Biochemist: The target is the IIA subunit of a lactose/cellobiose-specific phosphotransferase system from Bacillota. The site is mostly helical surface, and the binder is a nanobody.

The target sequence is: MEDIETLLMQIISYSGDCKSSCIEALDLFKEEDYSQANSKLESAYNSLLKAKKIHAKLLSESVDSSTMQISLFLVHAEDQMMSAETIITLVRKFLEIIKKEEGKSND

The starting nanobody is: QVQLQESGGGLVQAGGSLRLSCAASGSDFSNAIMGWYRQAPGKQREFVAISHEGFTFYAGSVKGRFTISRDNAKNTVYLQMNSLEPEDTAVYYCNVVIKGEQYWGQGTQVTVSA

Here is the predicted structure of the unmutated complex.
Amino acid sequence: MEDIETLLMQIISYSGDCKSSCIEALDLFKEEDYSQANSKLESAYNSLLKAKKIHAKLLSESVDSSTMQISLFLVHAEDQMMSAETIITLVRKFLEIIKKEEGKSND
Amino acid sequence: QVQLQESGGGLVQAGGSLRLSCAASGSDFSNAIMGWYRQAPGKQREFVAISHEGFTFYAGSVKGRFTISRDNAKNTVYLQMNSLEPEDTAVYYCNVVIKGEQYWGQGTQVTVSA
């Protein structure tokens, strides 16, 4: 059984990896390395999924125990995960827009 | 490979101070969570403090007495321990979390005598 601090750190860490991978994907795309850019975006999504799974576990356990304490540590974990979701969402849309313009030019 | 090198432990009298250091190498630590756990004899390892992107958080038992700080250019985390008490006696472990994985130092002994 992992302590709550470990679970919160994992959420933060996976969320940070998602954000970092998204930024790298944009850089790779700008350098026209589309294969590696897509690979990084997939890695970013997988990291966010891991953060969300741990978060779901925390929510399920706190409802069952009815003793969940709200701390600044928990708030930090929540804001980092939401930040990662926002960033990956925007990066996906940005890449879709660029691909549409690129395909329009080639068509 | 992630490597963590702790220093700064020792023997100190109650009311005294120590500063622990942990230098990290072998990875990109720009998004790392860095912090400290401790383990007293016969007890479970317990959380002490963490630092992540300017955010700091402390266990209740050390809040106000311990200060975590970080030098990102050196990939080094510090724990300033003031007003030390005998119950602070423990092996202190550097803890770093990267990509969801925890890494641990070998530990540094802190002993607080009456």

How should I read the comparisons?

Structural biologist: All structures and outcomes are predictions, with no experiment behind them. Each step is compared with the reference, the best design so far. Numbering is sequential along each chain and follows no antibody scheme.

Biochemist: The first step is N31L, in CDR1. What happens?

Structural biologist: It scores far below the starting design. Asn31 only grazes the target's Ser20, and with leucine the nanobody has no reliable placement. A polar side chain may suit this spot better, but no trustworthy contacts are available to support that.

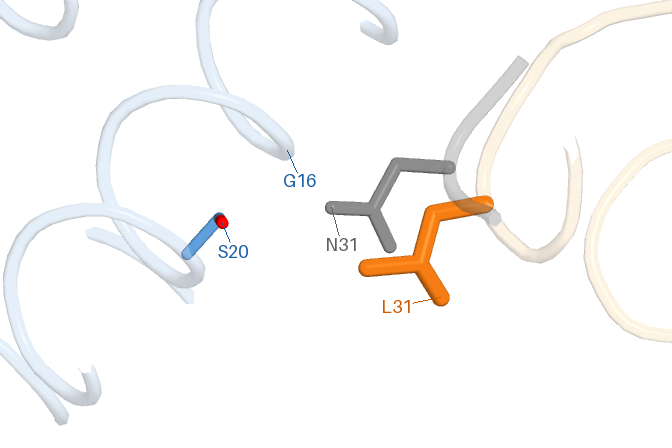
N31L near target Gly16 and Ser20, with the old side chain in gray, the new one in orange and target residues in blue. Each close-up shows one of several predicted models, with close polar atoms joined by dashes; a bond that most other predictions lack is treated as absent in the text.

Biochemist: What about I98L, in CDR3?

Structural biologist: The predicted effect is strongly negative. Either side chain merely brushes the target's Ser13, and the binder's Val97 even gains contact with that serine. The contacts don't explain the drop.

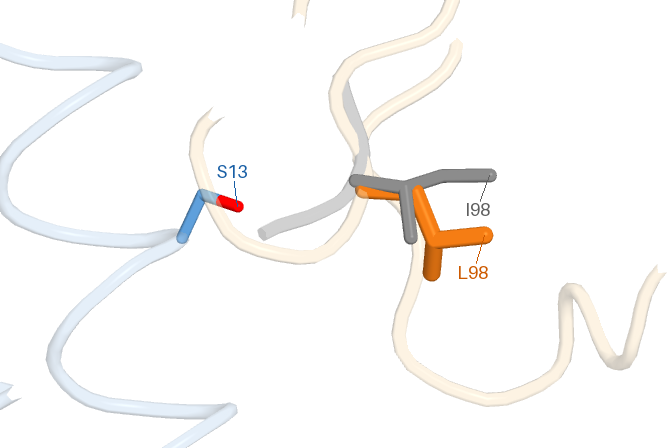
I98L beside target Ser13.

Biochemist: And H52R with F55Y, both in CDR2?

Structural biologist: The pair is heavily disfavored by the calculation. In the reference, His52 hydrogen-bonds to the target's His76 and rests against its Ile12 and Gln80, while the binder's Phe55 covers target Leu72, Phe73 and His76. The mutant cannot be placed with confidence. A long arginine or an added hydroxyl might disturb that fit, but their effects can't be separated.

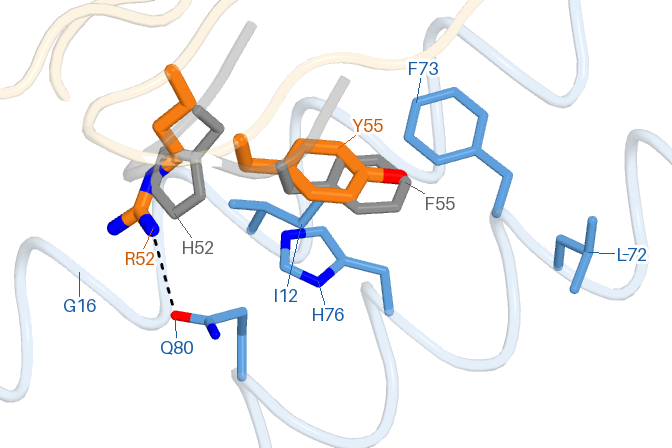
H52R and F55Y among target Ile12, Leu72, Phe73, His76 and Gln80.

Biochemist: Staying in CDR2, how does F57Y fare?

Structural biologist: It ranks higher and becomes the reference. Both rings lie against the target's Ser71 and Phe73, so the contacts offer no clear cause. Tyrosine keeps the aromatic surface, and its hydroxyl may suit a partly exposed position.

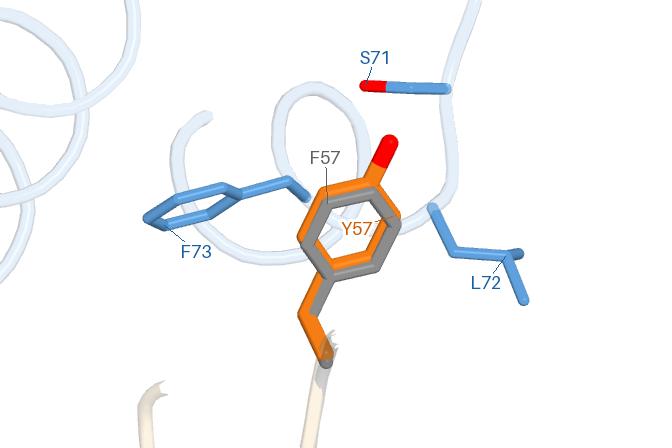
F57Y beside target Ser71, Leu72 and Phe73.

Biochemist: What does Y57V do at the same position?

Structural biologist: It ranks much lower, so Tyr57 stays. Valine still meets the target's Phe73 but loses its Ser71, and the binder's Ile33 loses contact with target Ser13. A short, branched side chain probably cannot span the surface that a ring covers.

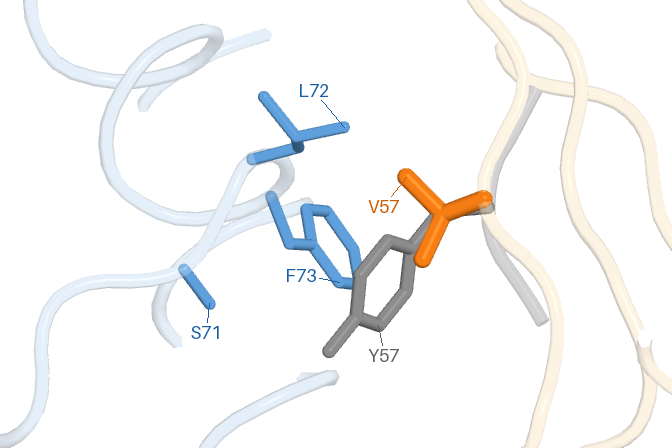
Y57V beside target Ser71, Leu72 and Phe73.

Biochemist: How about V97G, in CDR3?

Structural biologist: It scores about level with the reference and is not kept. Val97 sits against the target's Met9, whereas glycine only skims its Ser13. Other contacts may compensate: the binder's Asn95 meets target Met9, and the binder's Tyr37 hydrogen-bonds to the backbone of target Thr6.

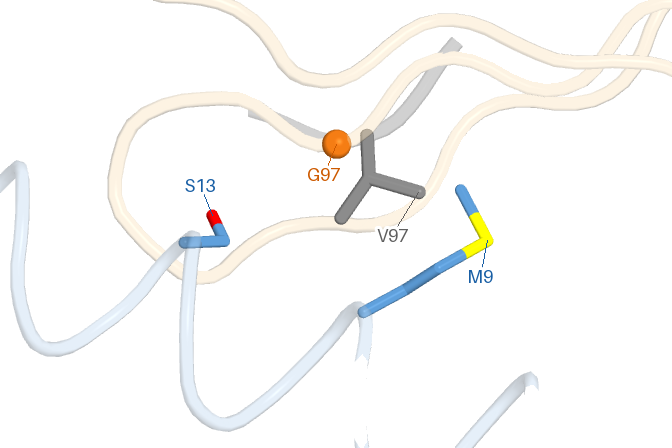
V97G near target Met9 and Ser13.

Biochemist: What comes of K99H and Q102K, also in CDR3?

Structural biologist: Together they are computed to be favorable, and both carry forward. His99 keeps lysine's backbone hydrogen bond to the target's Ser13 and adds packing and a hydrogen bond with its Asp17. The binder's Gln102 hardly reaches target Thr6 and Met9, but Lys102 lies against that threonine and hydrogen-bonds to it. Both new side chains can donate hydrogen bonds to oxygen atoms, and either could account for the gain.

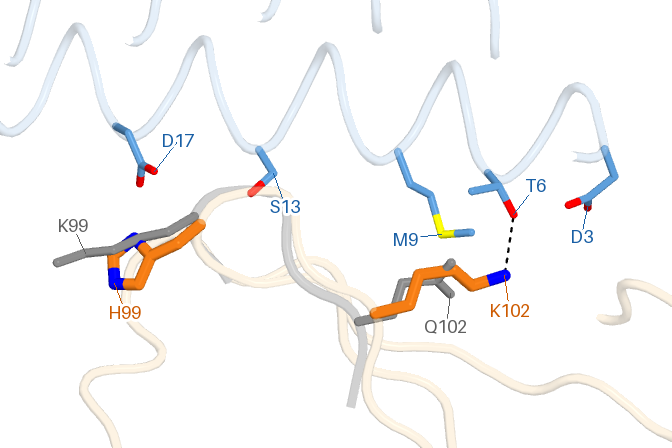
K99H and Q102K with target Asp3, Thr6, Met9, Ser13 and Asp17.

Biochemist: And E53D in CDR2 with G100L in CDR3?

Structural biologist: That design scores far below the reference. Glu53 has only a glancing contact with the target's Gln80, while the binder's Gly100 makes backbone hydrogen bonds to target Gln10 and Ser13. No dependable arrangement emerges for the mutant. Leucine may crowd the loop's close approach to the helix, though the aspartate could contribute.

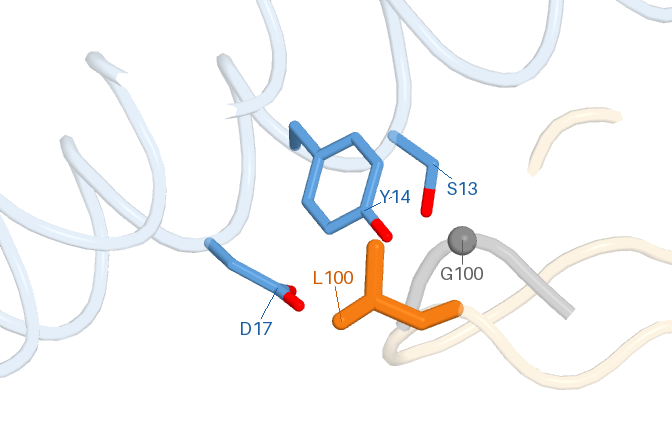
G100L near target Ser13, Tyr14 and Asp17.

Biochemist: The next step has one mutation in each CDR: I33V, I50V and N95I. What is the result?

Structural biologist: The predicted effect is positive, and all three enter the reference. Val33 keeps the target's Met9 and Ile12 but gives up its Ser13. Val50, like the isoleucine, touches target Met9 and Phe73. Ile95 packs against that methionine, which the asparagine scarcely reaches. In the binder's framework, Phe47 also gains target Met9, and Tyr37 settles against target Thr6 and hydrogen-bonds to its backbone. Trimming two side chains while making a third nonpolar plausibly gives the methionine a better hydrophobic seat.

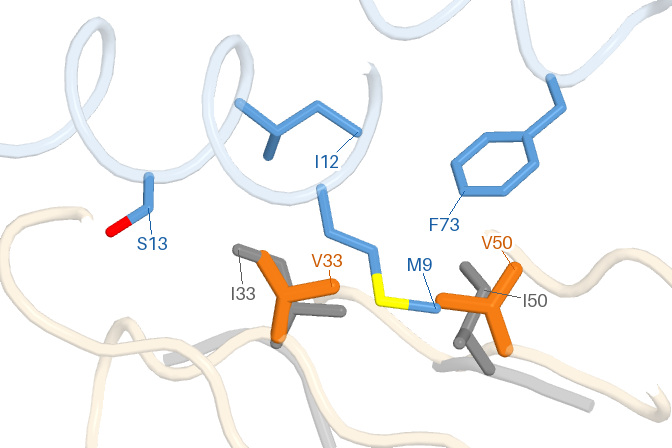
I33V and I50V with target Met9, Ile12, Ser13 and Phe73.

Biochemist: What about F55I and Y57W in CDR2, plus I98E in CDR3?

Structural biologist: The combination ranks lower. Ile55 retains only the target's His76, losing the phenylalanine's contacts with target Leu72 and Phe73, and the binder's Phe47 loses that same Phe73. Trp57 covers the same residues as tyrosine, and Glu98 remains at the margin. Thinner packing on this hydrophobic patch is a likely cause, though no mutation is isolated.

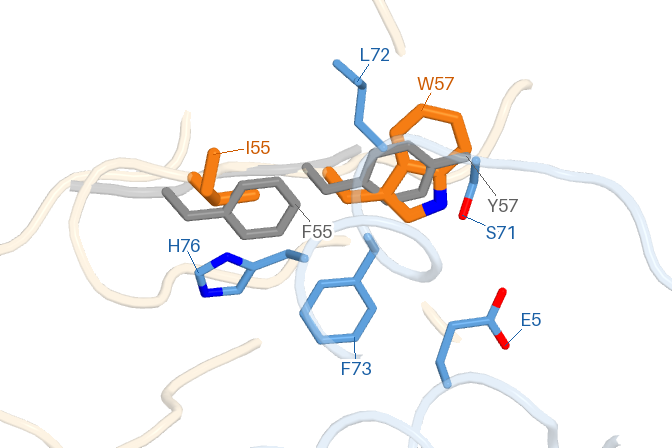
Y57W and F55I with target Glu5, Ser71, Leu72, Phe73 and His76.

Biochemist: How does K102R, in CDR3, compare?

Structural biologist: The predicted effect is about neutral, so Lys102 stays. In this reference, lysine forms a salt bridge with the target's Glu2 and lies along its Thr6 and Gln10. Arginine does the same, which suggests that either long, positively charged side chain serves.

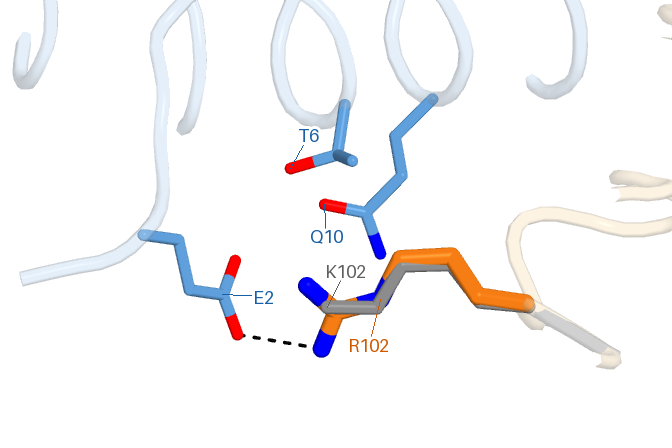
K102R with target Glu2, Thr6 and Gln10.

Biochemist: V50I, I95N and H99K restore three starting residues. What follows?

Structural biologist: That step is computed to be unfavorable. Ile50 keeps valine's partners, but Asn95 largely lets go of the target's Met9, and the binder's Phe47 loses it too. Lys99 still touches target Asp17, without histidine's hydrogen bond to it. This fits a preference for a nonpolar residue at 95 and histidine at 99, without showing which matters more.

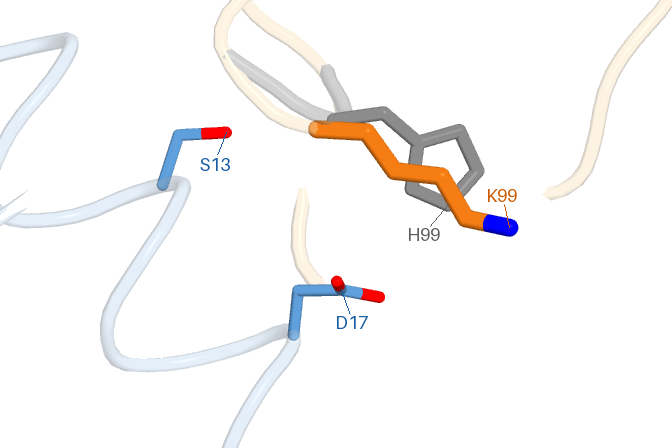
H99K beside target Ser13 and Asp17.

Biochemist: And F55I in CDR2, with I98L and H99R in CDR3?

Structural biologist: They score below the reference. Ile55 again loses the target's Leu72 and Phe73, and Leu98 stays peripheral. Arg99 keeps the backbone hydrogen bond to target Ser13 but loses target Asp17, so an opposite charge doesn't guarantee a salt bridge. Either loss could explain the result.

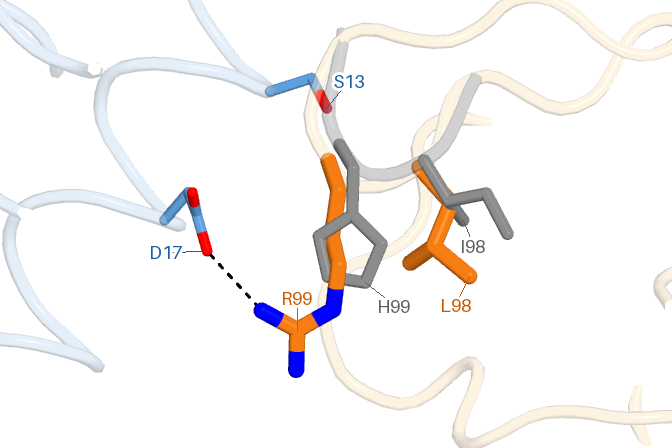
H99R and I98L near target Ser13 and Asp17.

Biochemist: What happens with N31S in CDR1 and V97H in CDR3?

Structural biologist: The calculation disfavors them. In this reference, Asn31 hydrogen-bonds to the target's Ser20, whereas the shorter serine has no lasting contact. His97 keeps valine's contact with target Met9 but not with target Gln10. Nearby, the binder's His99 loses its hydrogen bonds to target Ser13 and Asp17, so bulk at 97 may shift the loop, although either mutation could be responsible.

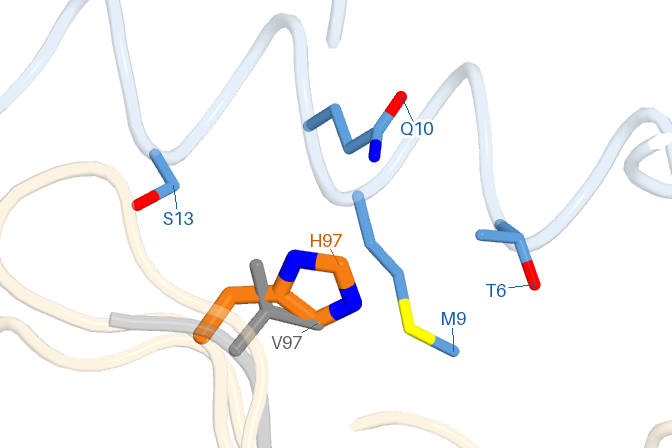
V97H among target Thr6, Met9, Gln10 and Ser13.

Biochemist: How do Y57F in CDR2 and G100S in CDR3 fare together?

Structural biologist: Their predicted effect is negative. Phe57 touches the same residues as tyrosine. Ser100 keeps glycine's backbone hydrogen bonds, leans on the target's Tyr14 and hydrogen-bonds to its backbone. However, the binder's Val97 and His99 lose packing on target Gln10 and Asp17, respectively. The new contacts may come at their neighbors' expense, and the missing tyrosine hydroxyl may matter too.

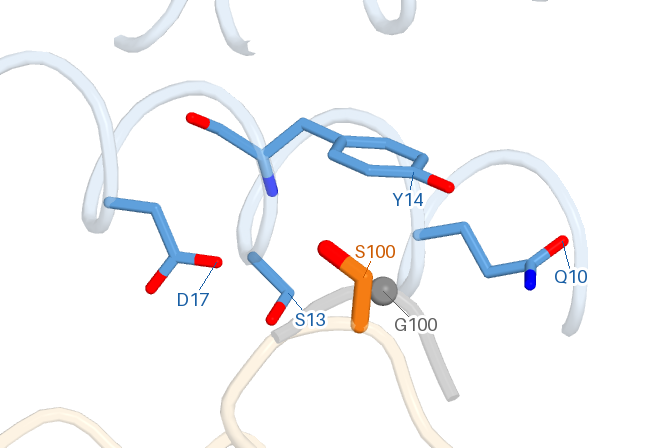
G100S with target Gln10, Ser13, Tyr14 and Asp17.

Biochemist: What about V50I and H52T in CDR2, with G100M in CDR3?

Structural biologist: That design ranks far lower. Ile50 has the same partners as valine. Thr52 preserves the hydrogen bond to the target's His76 but loses histidine's packing on target Ile12 and Gln80. Met100 reaches target Tyr14 but lacks glycine's backbone hydrogen bonds to target Gln10 and Ser13. The lost ring and the lost backbone bonds are both plausible causes.

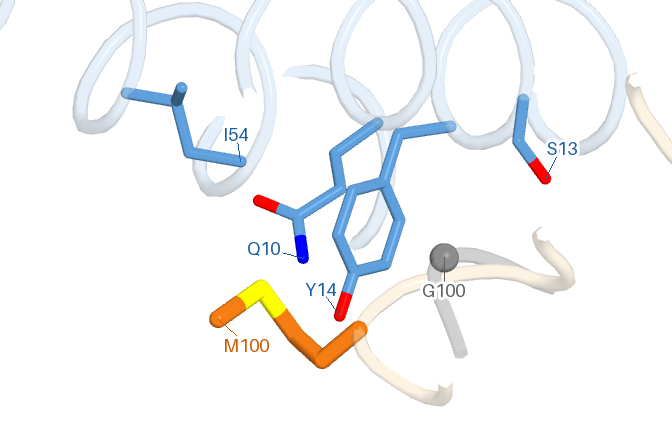
G100M with target Gln10, Ser13, Tyr14 and Ile54.

Biochemist: And G100S by itself?

Structural biologist: It scores below the reference. Serine retains the backbone bonds, adds hydrogen bonds to the target's Ser13 and the backbone of its Tyr14, and packs against that tyrosine. Meanwhile, the binder's His99 and Trp104 lose packing on target Asp17 and Thr6, respectively. Extra hydrogen bonds need not improve a design, and glycine probably allows a loop shape that even a small side chain disturbs.

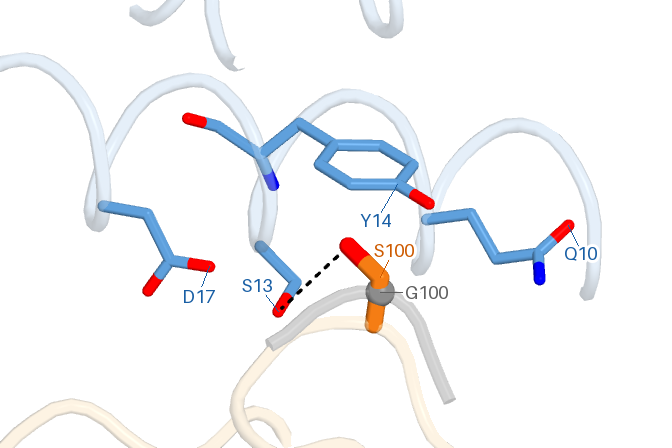
G100S beside target Gln10, Ser13, Tyr14 and Asp17.

Biochemist: What does V50R do in CDR2?

Structural biologist: It is computed to be strongly unfavorable. Arginine keeps the target's Phe73 and forms a salt bridge with its Glu5, but abandons its Met9. The binder's Tyr37 also loses hydrogen bonds to target Asp3 and the backbone of target Thr6. The salt bridge apparently cannot repay the cost of a large, charged residue in a hydrophobic cluster.

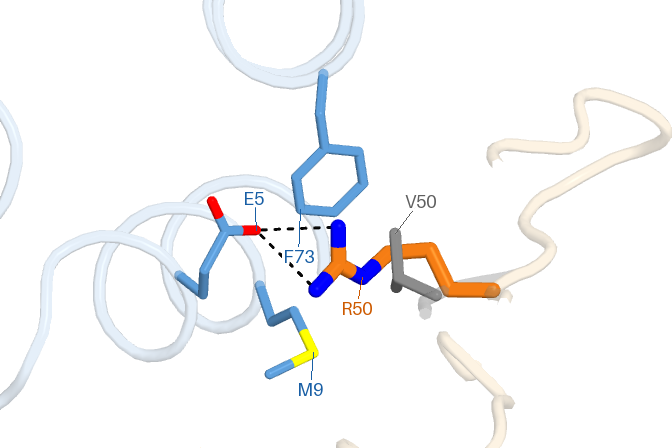
V50R with target Glu5, Met9 and Phe73.

Biochemist: How does I98L, in CDR3, fare on the current reference?

Structural biologist: It ranks about the same and is not adopted. Both side chains just brush the target's Ser13. The same mutation scores far below the starting design, so its effect seems to depend on the surrounding sequence, for reasons the contacts don't reveal.

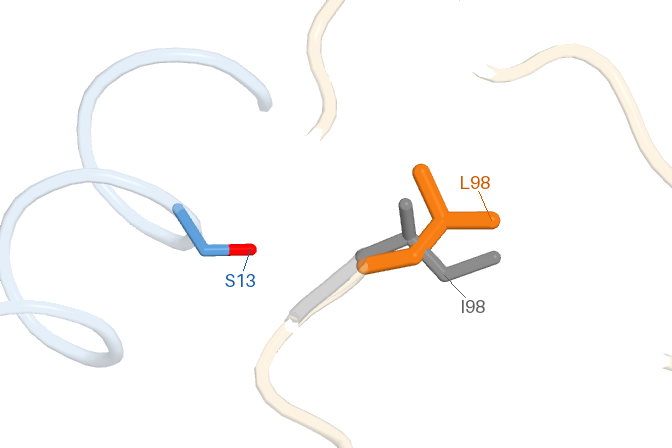
I98L next to target Ser13.

Biochemist: Which design is best overall?

Structural biologist: The one carrying I33V, I50V, F57Y, N95I, K99H and Q102K. It ranks far higher than the start, and its interface is predicted with confidence.

Its sequence is: QVQLQESGGGLVQAGGSLRLSCAASGSDFSNAVMGWYRQAPGKQREFVAVSHEGFTYYAGSVKGRFTISRDNAKNTVYLQMNSLEPEDTAVYYCIVVIHGEKYWGQGTQVTVSA

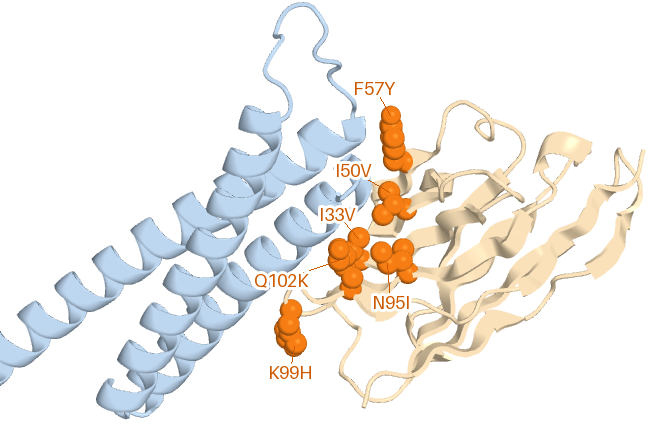
The final complex, with the target in pale blue, the binder in pale orange and side chains that differ from the start as orange spheres.

Biochemist: So what does this target want from a binder?

Structural biologist: The predictions favor a nonpolar seat for the target's Met9, built from the binder's Val33, Val50, Ile95 and Val97 with framework Tyr37 and Phe47, although position 97 tolerates glycine in an earlier reference. They also favor rings in CDR2: Phe55 and Tyr57 over the target's Leu72 and Phe73, and the binder's His52 hydrogen-bonded to target His76.

On the polar side, they favor Asn31 facing target Ser20, His99 facing target Asp17, and lysine or arginine at 102 near target Glu2. Glycine is preferred at 100, where the backbone bonds to target Gln10 and Ser13.

They disfavor arginine at 50, valine at 57, leucine at 31 and even serine at 100. Replacing the binder's His52 or Phe55 also looks costly, though that evidence comes only from combined mutations. In these predictions, a new salt bridge or hydrogen bond is a poor trade when it disrupts the packing around it.